YjhB is an ADP-ribose pyrophosphatase of the NUDIX family, from Micrococcales, and the sequence used here may be a single domain of it. The site in question is a patch of largely hydrophobic strands, bordered by loops and the start of a helix.

Target sequence: MTHAPDHPRLSGYAVVVHDGAVLLSGLTGDERWTLPGGGVDFGEHPADAAVREAREETGLEIALGDLLGIDSLVVVAGETGEQQHAVRVLYTATVVAGELAAEADGSTDRVAWHRLDGLDRLPLVELVRTALSLAGHDVPADREGVVDAG

Starting design, a minibinder of 79 residues: MEFEAEDEDDEQYLYSIAFFRLIMVLREDAPNMTKEEARDYAEELAEEVFPPDSDEYDKLIDIFIDFFLEVVLEFRAAQ

Here is the predicted structure of the unmutated complex.
Amino acid sequence: MTHAPDHPRLSGYAVVVHDGAVLLSGLTGDERWTLPGGGVDFGEHPADAAVREAREETGLEIALGDLLGIDSLVVVAGETGEQQHAVRVLYTATVVAGELAAEADGSTDRVAWHRLDGLDRLPLVELVRTALSLAGHDVPADREGVVDAG
Amino acid sequence: MEFEAEDEDDEQYLYSIAFFRLIMVLREDAPNMTKEEARDYAEELAEEVFPPDSDEYDKLIDIFIDFFLEVVLEFRAAQ
Repeated sequence: MTHAPDHPRLSGYAVVVHDGAVLLSGLTGDERWTLPGGGVDFGEHPADAAVREAREETGLEIALGDLLGIDSLVVVAGETGEQQHAVRVLYTATVVAGELAAEADGSTDRVAWHRLDGLDRLPLVELVRTALSLAGHDVPADREGVVDAG
Repeated sequence: MEFEAEDEDDEQYLYSIAFFRLIMVLREDAPNMTKEEARDYAEELAEEVFPPDSDEYDKLIDIFIDFFLEVVLEFRAAQ
């Protein structure tokens, strides 16, 4: 890992929980589910990015609530070895309009409400569990992780 | 001598760098940072990537201050 350029990525995400279920987007080409959200565009506030991306990925218009926190990590891009410093701004949100619809051509290709008490059976991006915990929701532990800890 | 962003990706990259640096400063100093200090940091960083007379410069400062206030409010509510 020698002298790779610093490539920060700023993103905004929304935690939308309604009637015991969380709104998730399915990653294109991947079995995992993630929160609605994505990269902050030029001249855009992270909160506005979360709303825009949620509309694109889920078909829903959301109203943001509390700022839950800012999450950061360094990831290494697989094929290139390039480092990214990911900063993810997390908000709670509620649905105010729209009808559930997946985007036709994008980083996600599925959208659904998933029961909180069933999340241990879904392949999730780790951000999902972290954000739900910050929002005060109990989330079942990953069954595979618990079994294999021995 | 001025350098222009060659396309939308360059401009978005520069914006992301500037905003990211401002957020990292906020995360470390927000409990003790005044609004005036936050503006000084935002101006210092924005001048590296945007002309001070540009809409982009002003927008970055405004967004940064709005976000600073959100962070301060959340921090104080947790007290």

All structures and outcomes here were computed, and none was confirmed by experiment. The starting binder met the target mainly through its first and third helices. A script chose the substitutions, and each variant was built on and compared with the best design so far, called the working design.

## Variant 1: p.Glu11Asp

Set against the starting design, the p.Glu11Asp variant was predicted to bind less well. Glu11, in the binder's first helix, had rested against the target's Phe42. Aspartate keeps the charge but is a carbon shorter, so reach may have mattered, although the variant could not be placed reliably on the target. Glu11 stayed.

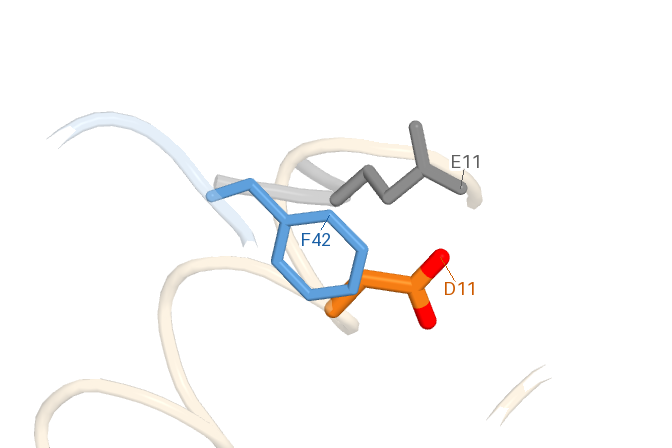
The p.Glu11Asp substitution beside target Phe42, with the old side chain in gray, the new one in orange and the target in blue. In every panel, a dashed line is a polar contact in that particular model; a bond that most other predictions lack is treated as absent in the text.

## Variant 2: p.Ser16His

The p.Ser16His variant's predicted affinity increased. Ser16, in the first helix, had only grazed target Pro8. Histidine lay against target Pro8, Arg9 and Leu10 and hydrogen bonded to the backbone of Leu10 and Val40, while binder Arg27 gained a bond to the backbone of target Ile70. The longer polar side chain probably spanned a gap that serine left open. This became the working design.

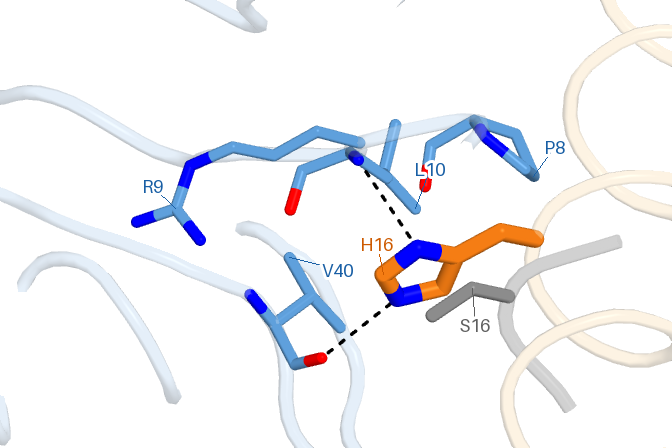
The p.Ser16His substitution among target Pro8, Arg9, Leu10 and Val40.

## Variant 3: p.Glu70Gln and p.Glu74Phe

With p.Glu70Gln and p.Glu74Phe installed in the third helix, the design was modelled as a stronger binder. Gln70 kept glutamate's hydrogen bond to target Tyr91, and Phe74 extended a contact with target Leu67 to Leu68 and Gly69. Binder Asp66 gained a hydrogen bond to target His45, while binder Arg27 lost its bond to target Ile70. An aromatic ring plausibly suits leucines better than a carboxylate does, but neither substitution was tested alone. Both were carried forward.

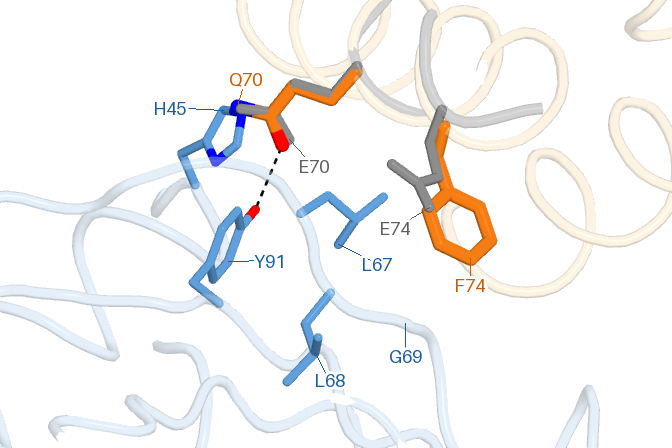
The p.Glu70Gln and p.Glu74Phe substitutions near target His45, Leu67, Leu68, Gly69 and Tyr91, with the old binder laid onto the new pose.

## Variant 4: p.Phe20Met and p.Phe67Glu

Compared with the working design, the variant carrying p.Phe20Met and p.Phe67Glu had far weaker predicted binding. Phe20 in the first helix had covered target Pro8, His85 and Val87, and Phe67 in the third had covered target His45, Pro46 and Val89. No dependable complex emerged for the variant. Removing both rings and putting a charge by a hydrophobic surface probably undermined the interface, though the blame cannot be divided. The pair was dropped.

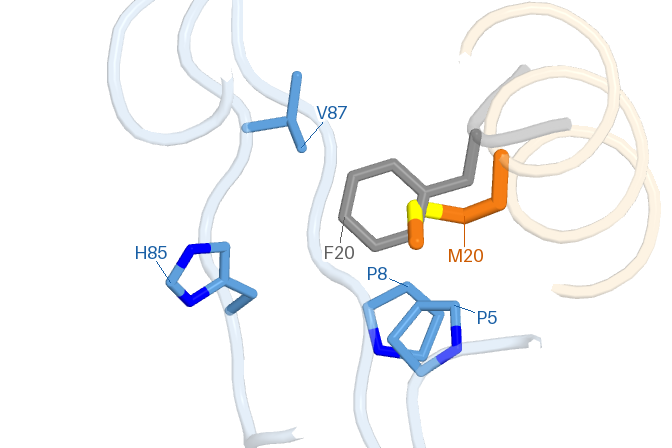
The p.Phe20Met substitution near target Pro8, His85 and Val87, with the variant laid onto the earlier design's pose.

## Variant 5: p.Gln12Tyr

Computed affinity decreased with p.Gln12Tyr. From the first helix, Gln12 had hydrogen bonded to the backbone of target Val40 and Phe42 and leaned on Asp41. Tyrosine only brushed these residues, and binder Phe20 lost contact with target Pro8. A slim amide that can both donate and accept hydrogen bonds seems a better match for this loop than a bulky ring. Gln12 was retained.

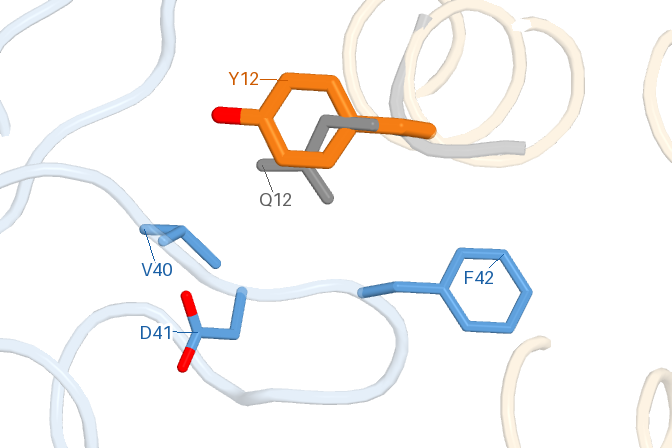
The p.Gln12Tyr substitution beside target Val40, Asp41 and Phe42.

## Variant 6: p.Glu11Asp and p.Phe67Leu

Carrying p.Glu11Asp and p.Phe67Leu, the design was expected to be a much poorer binder. Asp11 still reached target Phe42, but Leu67 merely skimmed target His45, Pro46, Val89 and Tyr91, losing phenylalanine's close fit. New contacts from binder Ile23 to target Val87 and binder Glu56 to target Phe42 did not compensate. Leucine may have been too small, although p.Glu11Asp had already been unfavorable alone. Neither was kept.

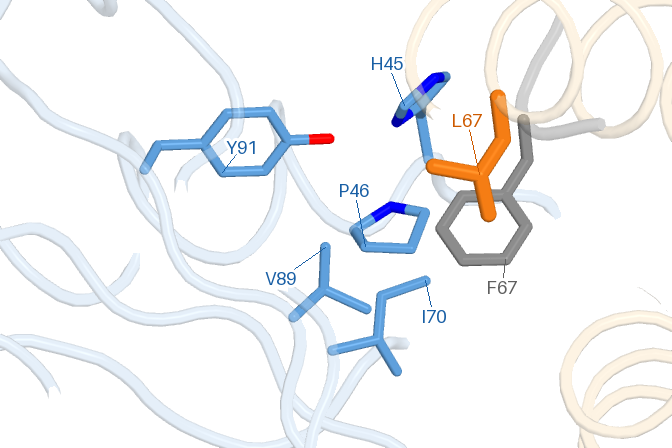
The p.Phe67Leu substitution facing target His45, Pro46, Ile70, Val89 and Tyr91.

## Variant 7: p.Phe67Asn

Next to the working design, the p.Phe67Asn variant was predicted to bind far less well. It had no reliable placement, so asparagine's contacts could not be read. This time position 67 changed alone, which suggests that the ring lying against target His45, Pro46 and Val89 was an anchor that a small polar amide could not replace. Phe67 stayed.

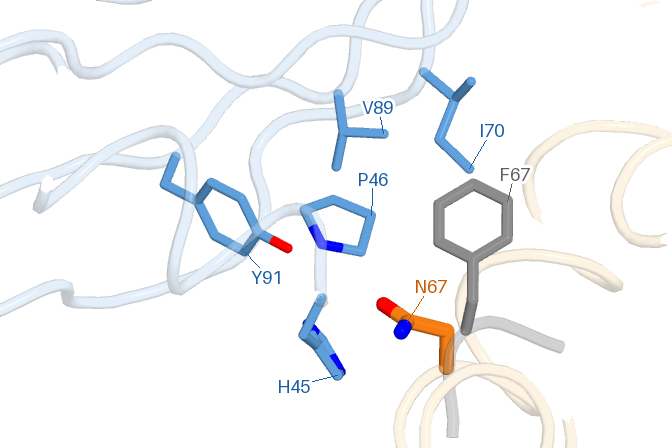
The p.Phe67Asn substitution with target His45, Pro46, Ile70, Val89 and Tyr91.

## Variant 8: p.Ile63Val

The p.Ile63Val variant's modelled affinity was roughly maintained. Ile63, in the third helix, had lain along target Gly43, Glu44 and His45. Valine kept only His45, while binder Phe67 picked up target Ile70. The position apparently tolerated a smaller hydrophobic side chain with the same branching near the backbone. With no clear gain, the working design kept Ile63.

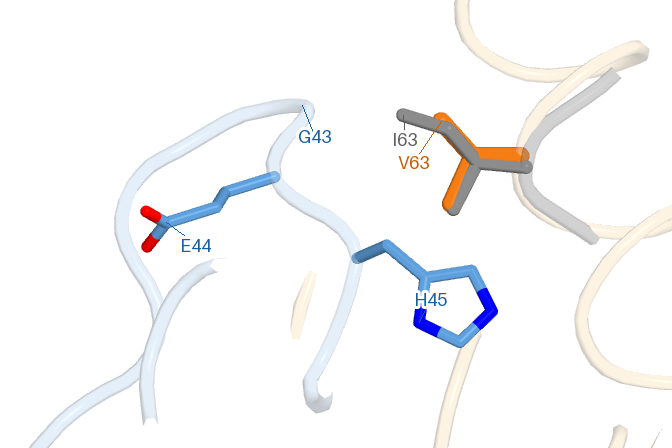
The p.Ile63Val substitution along target Gly43, Glu44 and His45.

## Variant 9: p.Tyr15Glu

With p.Tyr15Glu in place, the prediction was for a far weaker binder. Tyr15, in the first helix, had stretched along the target loop from Asp41 to Glu44 and hydrogen bonded to the Glu44 backbone. Glutamate bonded to the backbone of target Gly43 but lost the packing. Binder Gln12 also lost its bond to target Phe42, and binder Phe20 and Phe50 came away from target Val87 and Phe42, respectively. The broad ring probably helped seat the binder, and an acidic loop may also repel glutamate. Tyr15 was retained.

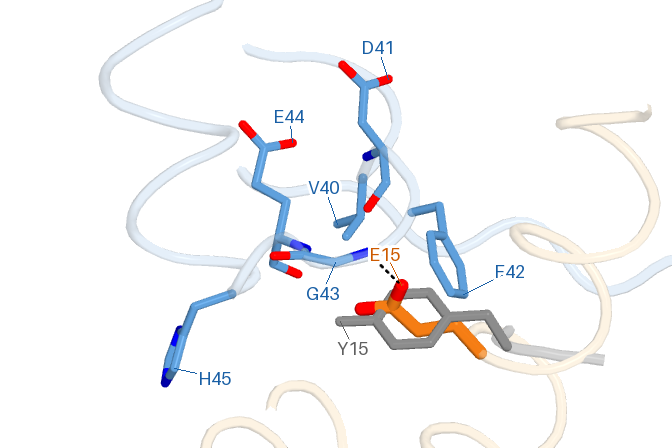
The p.Tyr15Glu substitution against the target stretch from Val40 to His45.

## Variant 10: p.Tyr13His and p.Phe67Met

The variant combining p.Tyr13His and p.Phe67Met fell short of the working design in predicted binding. In the first helix, His13 traded tyrosine's contact with target Pro8 for one with His7 and a hydrogen bond to the Asp6 backbone. Met67 held target His45 and Pro46 but lost Val89. A flexible chain may have filled the ring's space incompletely, though the histidine could also have contributed. Both were discarded.

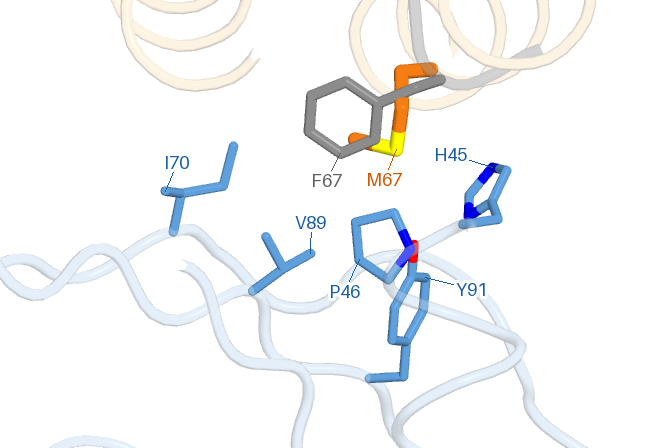
The p.Phe67Met substitution near target His45, Pro46, Ile70, Val89 and Tyr91.

## Variant 11: p.His16Lys

Predicted affinity held about level with p.His16Lys. Lysine touched target Pro8 but gave up histidine's packing against Arg9 and Leu10 and its backbone hydrogen bonds. Meanwhile binder Met1 met target Val75, and binder Phe3 met target Ala77 and Glu82. Those additions may have offset the losses, or length may have mattered more here than the particular bonds. His16 remained.

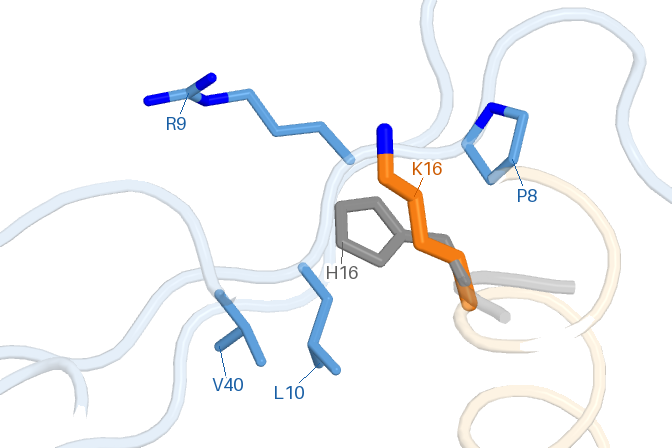
The p.His16Lys substitution among target Pro8, Arg9, Leu10 and Val40.

## Variant 12: p.Phe67Tyr

Once p.Phe67Tyr was installed, the design was computed to be a much weaker binder. Tyrosine kept target His45 and reached Ile70, but lost Pro46 and Val89. It differs from phenylalanine only by a hydroxyl, so the spot probably lacked either the room or a hydrogen bonding partner for that group. The substitution was dropped.

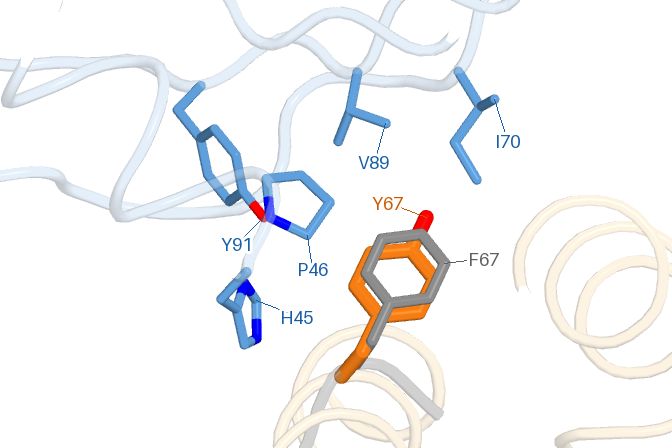
The p.Phe67Tyr substitution facing target His45, Pro46, Ile70, Val89 and Tyr91.

## Variant 13: p.Tyr13Arg and p.Ile63Glu

Against the working design, the p.Tyr13Arg and p.Ile63Glu variant showed far poorer modelled binding. Tyr13 had touched target Pro8, and Ile63 the target loop from Gly43 to His45, but the new complex was too uncertain to interpret. Placing glutamate beside target Glu44 could have swapped packing for charge repulsion, although the effect of arginine cannot be separated out. Neither was adopted.

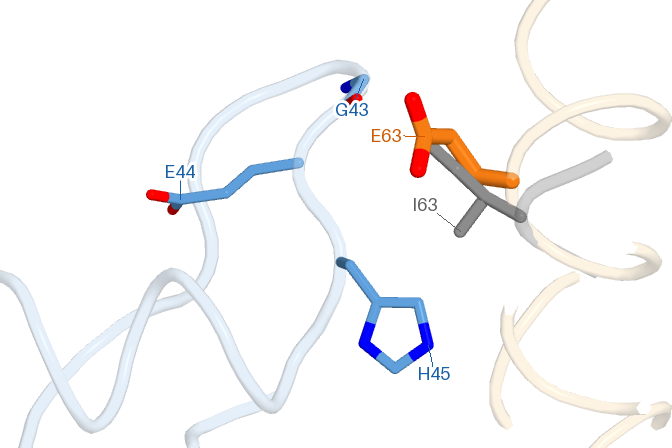
The p.Ile63Glu substitution beside target Gly43, Glu44 and His45.

## Variant 14: p.His16Trp and p.Glu56Val

Expected affinity fell with p.His16Trp and p.Glu56Val. Tryptophan preserved the packing against target Pro8, Arg9 and Leu10 and the bond to the Val40 backbone, but lost the bond to Leu10. Val56, in the third helix, settled against target Phe42, which glutamate had hardly reached, and binder Tyr13 gained target His7. Tryptophan's bulk or the loss of the binder's surface charge may have outweighed the added packing. The working design was unchanged.

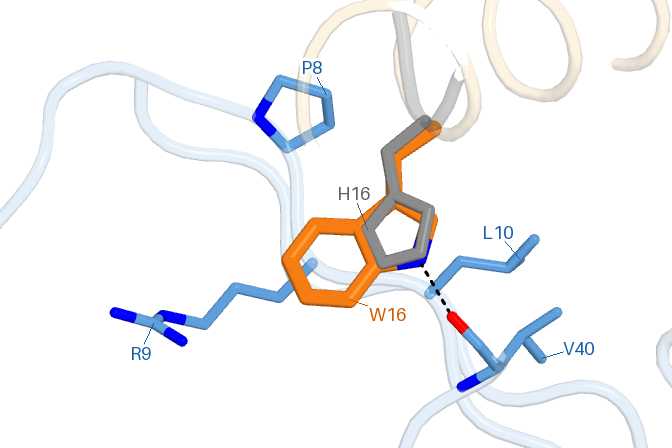
The p.His16Trp substitution with target Pro8, Arg9, Leu10 and Val40.

## Variant 15: p.Asp66Pro

With p.Asp66Pro, the design was predicted to be a poorer binder. Asp66 had touched and hydrogen bonded to target His45, whereas proline made no lasting contact. Binder Phe20 lost target Val87, despite gains elsewhere around target Phe42 and Leu67. Proline lacks the backbone hydrogen that a helix relies on, so it may also have distorted the third helix just before Phe67. Asp66 stayed.

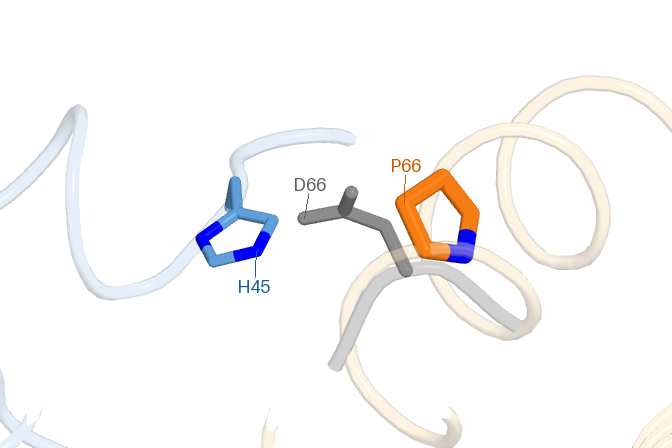
The p.Asp66Pro substitution next to target His45.

## Variant 16: p.Tyr13Leu and p.Arg27His

The variant with p.Tyr13Leu and p.Arg27His, both in the first helix, trailed the working design in computed binding. Leu13 rested on target Pro8 as tyrosine had, neither residue at binder position 27 held a steady contact, and binder Phe67 gained target Ile70. The contacts did not explain the decline. The pair was set aside.

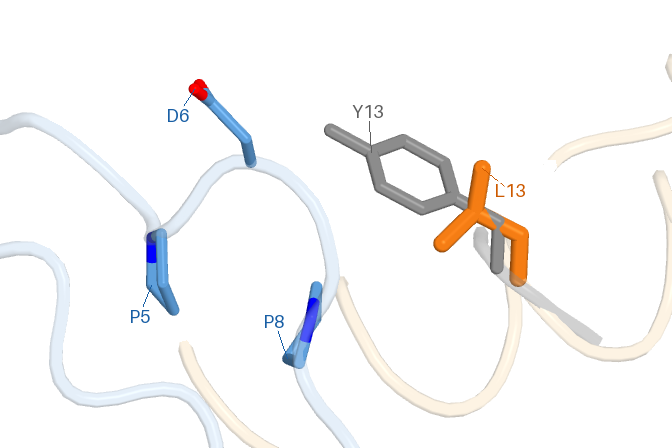
The p.Tyr13Leu substitution near target Pro5, Asp6 and Pro8.

## Variant 17: p.Phe19Leu and p.Ile63Leu

With p.Phe19Leu and p.Ile63Leu, predicted affinity dropped sharply. Phe19, in the first helix, had bridged target Leu10 and Pro46, but leucine reached only Leu10. Leu63 kept target Glu44 and lost Gly43 and His45. Both positions remained hydrophobic, which points to size and shape as the problem, although either substitution could have dominated. Neither was kept.

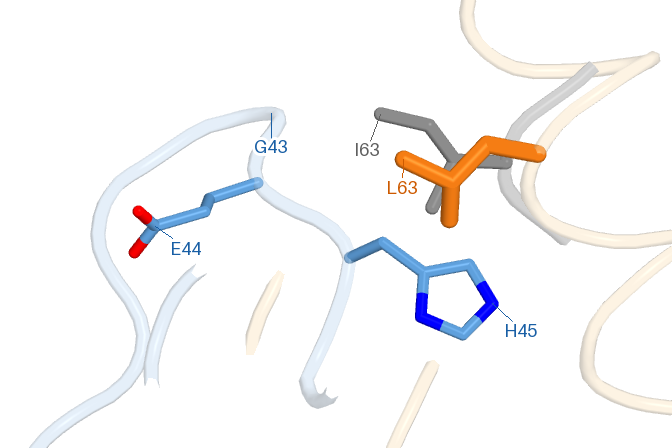
The p.Ile63Leu substitution along target Gly43, Glu44 and His45.

## Variant 18: p.Tyr13Asp

With p.Tyr13Asp installed, the design was modelled as a better binder. Aspartate gave up tyrosine's contact with target Pro8 and only grazed His7. Binder Ile17 gained target His7 and binder Phe67 gained target Ile70, while binder His16 lost target Pro8. The smaller residue may have let its neighbors settle differently, but its own contacts did not account for the gain. The substitution was carried forward.

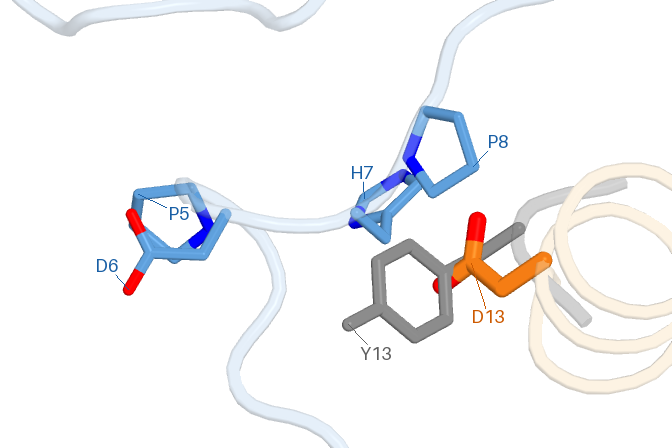
The p.Tyr13Asp substitution beside target Pro5, Asp6, His7 and Pro8.

## The final design

The best design overall combined p.Tyr13Asp, p.Ser16His, p.Glu70Gln and p.Glu74Phe. It was predicted to bind far better than the starting design, and its interface was modelled with confidence.

Final sequence: MEFEAEDEDDEQDLYHIAFFRLIMVLREDAPNMTKEEARDYAEELAEEVFPPDSDEYDKLIDIFIDFFLQVVLFFRAAQ

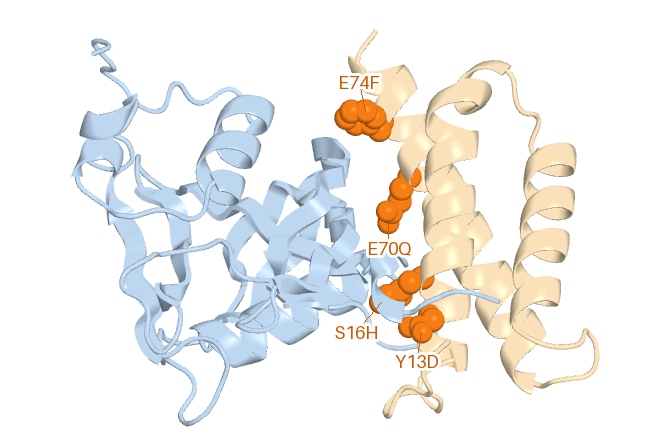
The whole final complex, with the target in pale blue, the binder in pale orange and the side chains that differ from the start as orange spheres.

## What this target wants from a binder

The predictions favored an aromatic center over the target's hydrophobic strands. The clearest case was binder Phe67, against target His45, Ile70 and Val89, where even tyrosine was very costly. Binder Phe19 and Phe20 also looked worth preserving, though each was changed only alongside another substitution.

Along the target loop from Val40 to His45, the predictions favored Glu11 for reach, Gln12 for backbone hydrogen bonds and the broad ring of Tyr15, together with isoleucine or valine at binder position 63. Position 16 did better with histidine or lysine than with serine, and position 13 with a small aspartate than with tyrosine. Binder Gln70 and Phe74 were favored as a pair, offering an amide to target Tyr91 and a ring to target Leu67 and Leu68.

The predictions argued against shrinking the central rings or making them polar, placing glutamate at binder position 15 or possibly 63 beside the acidic loop, and putting proline at position 66 in the third helix.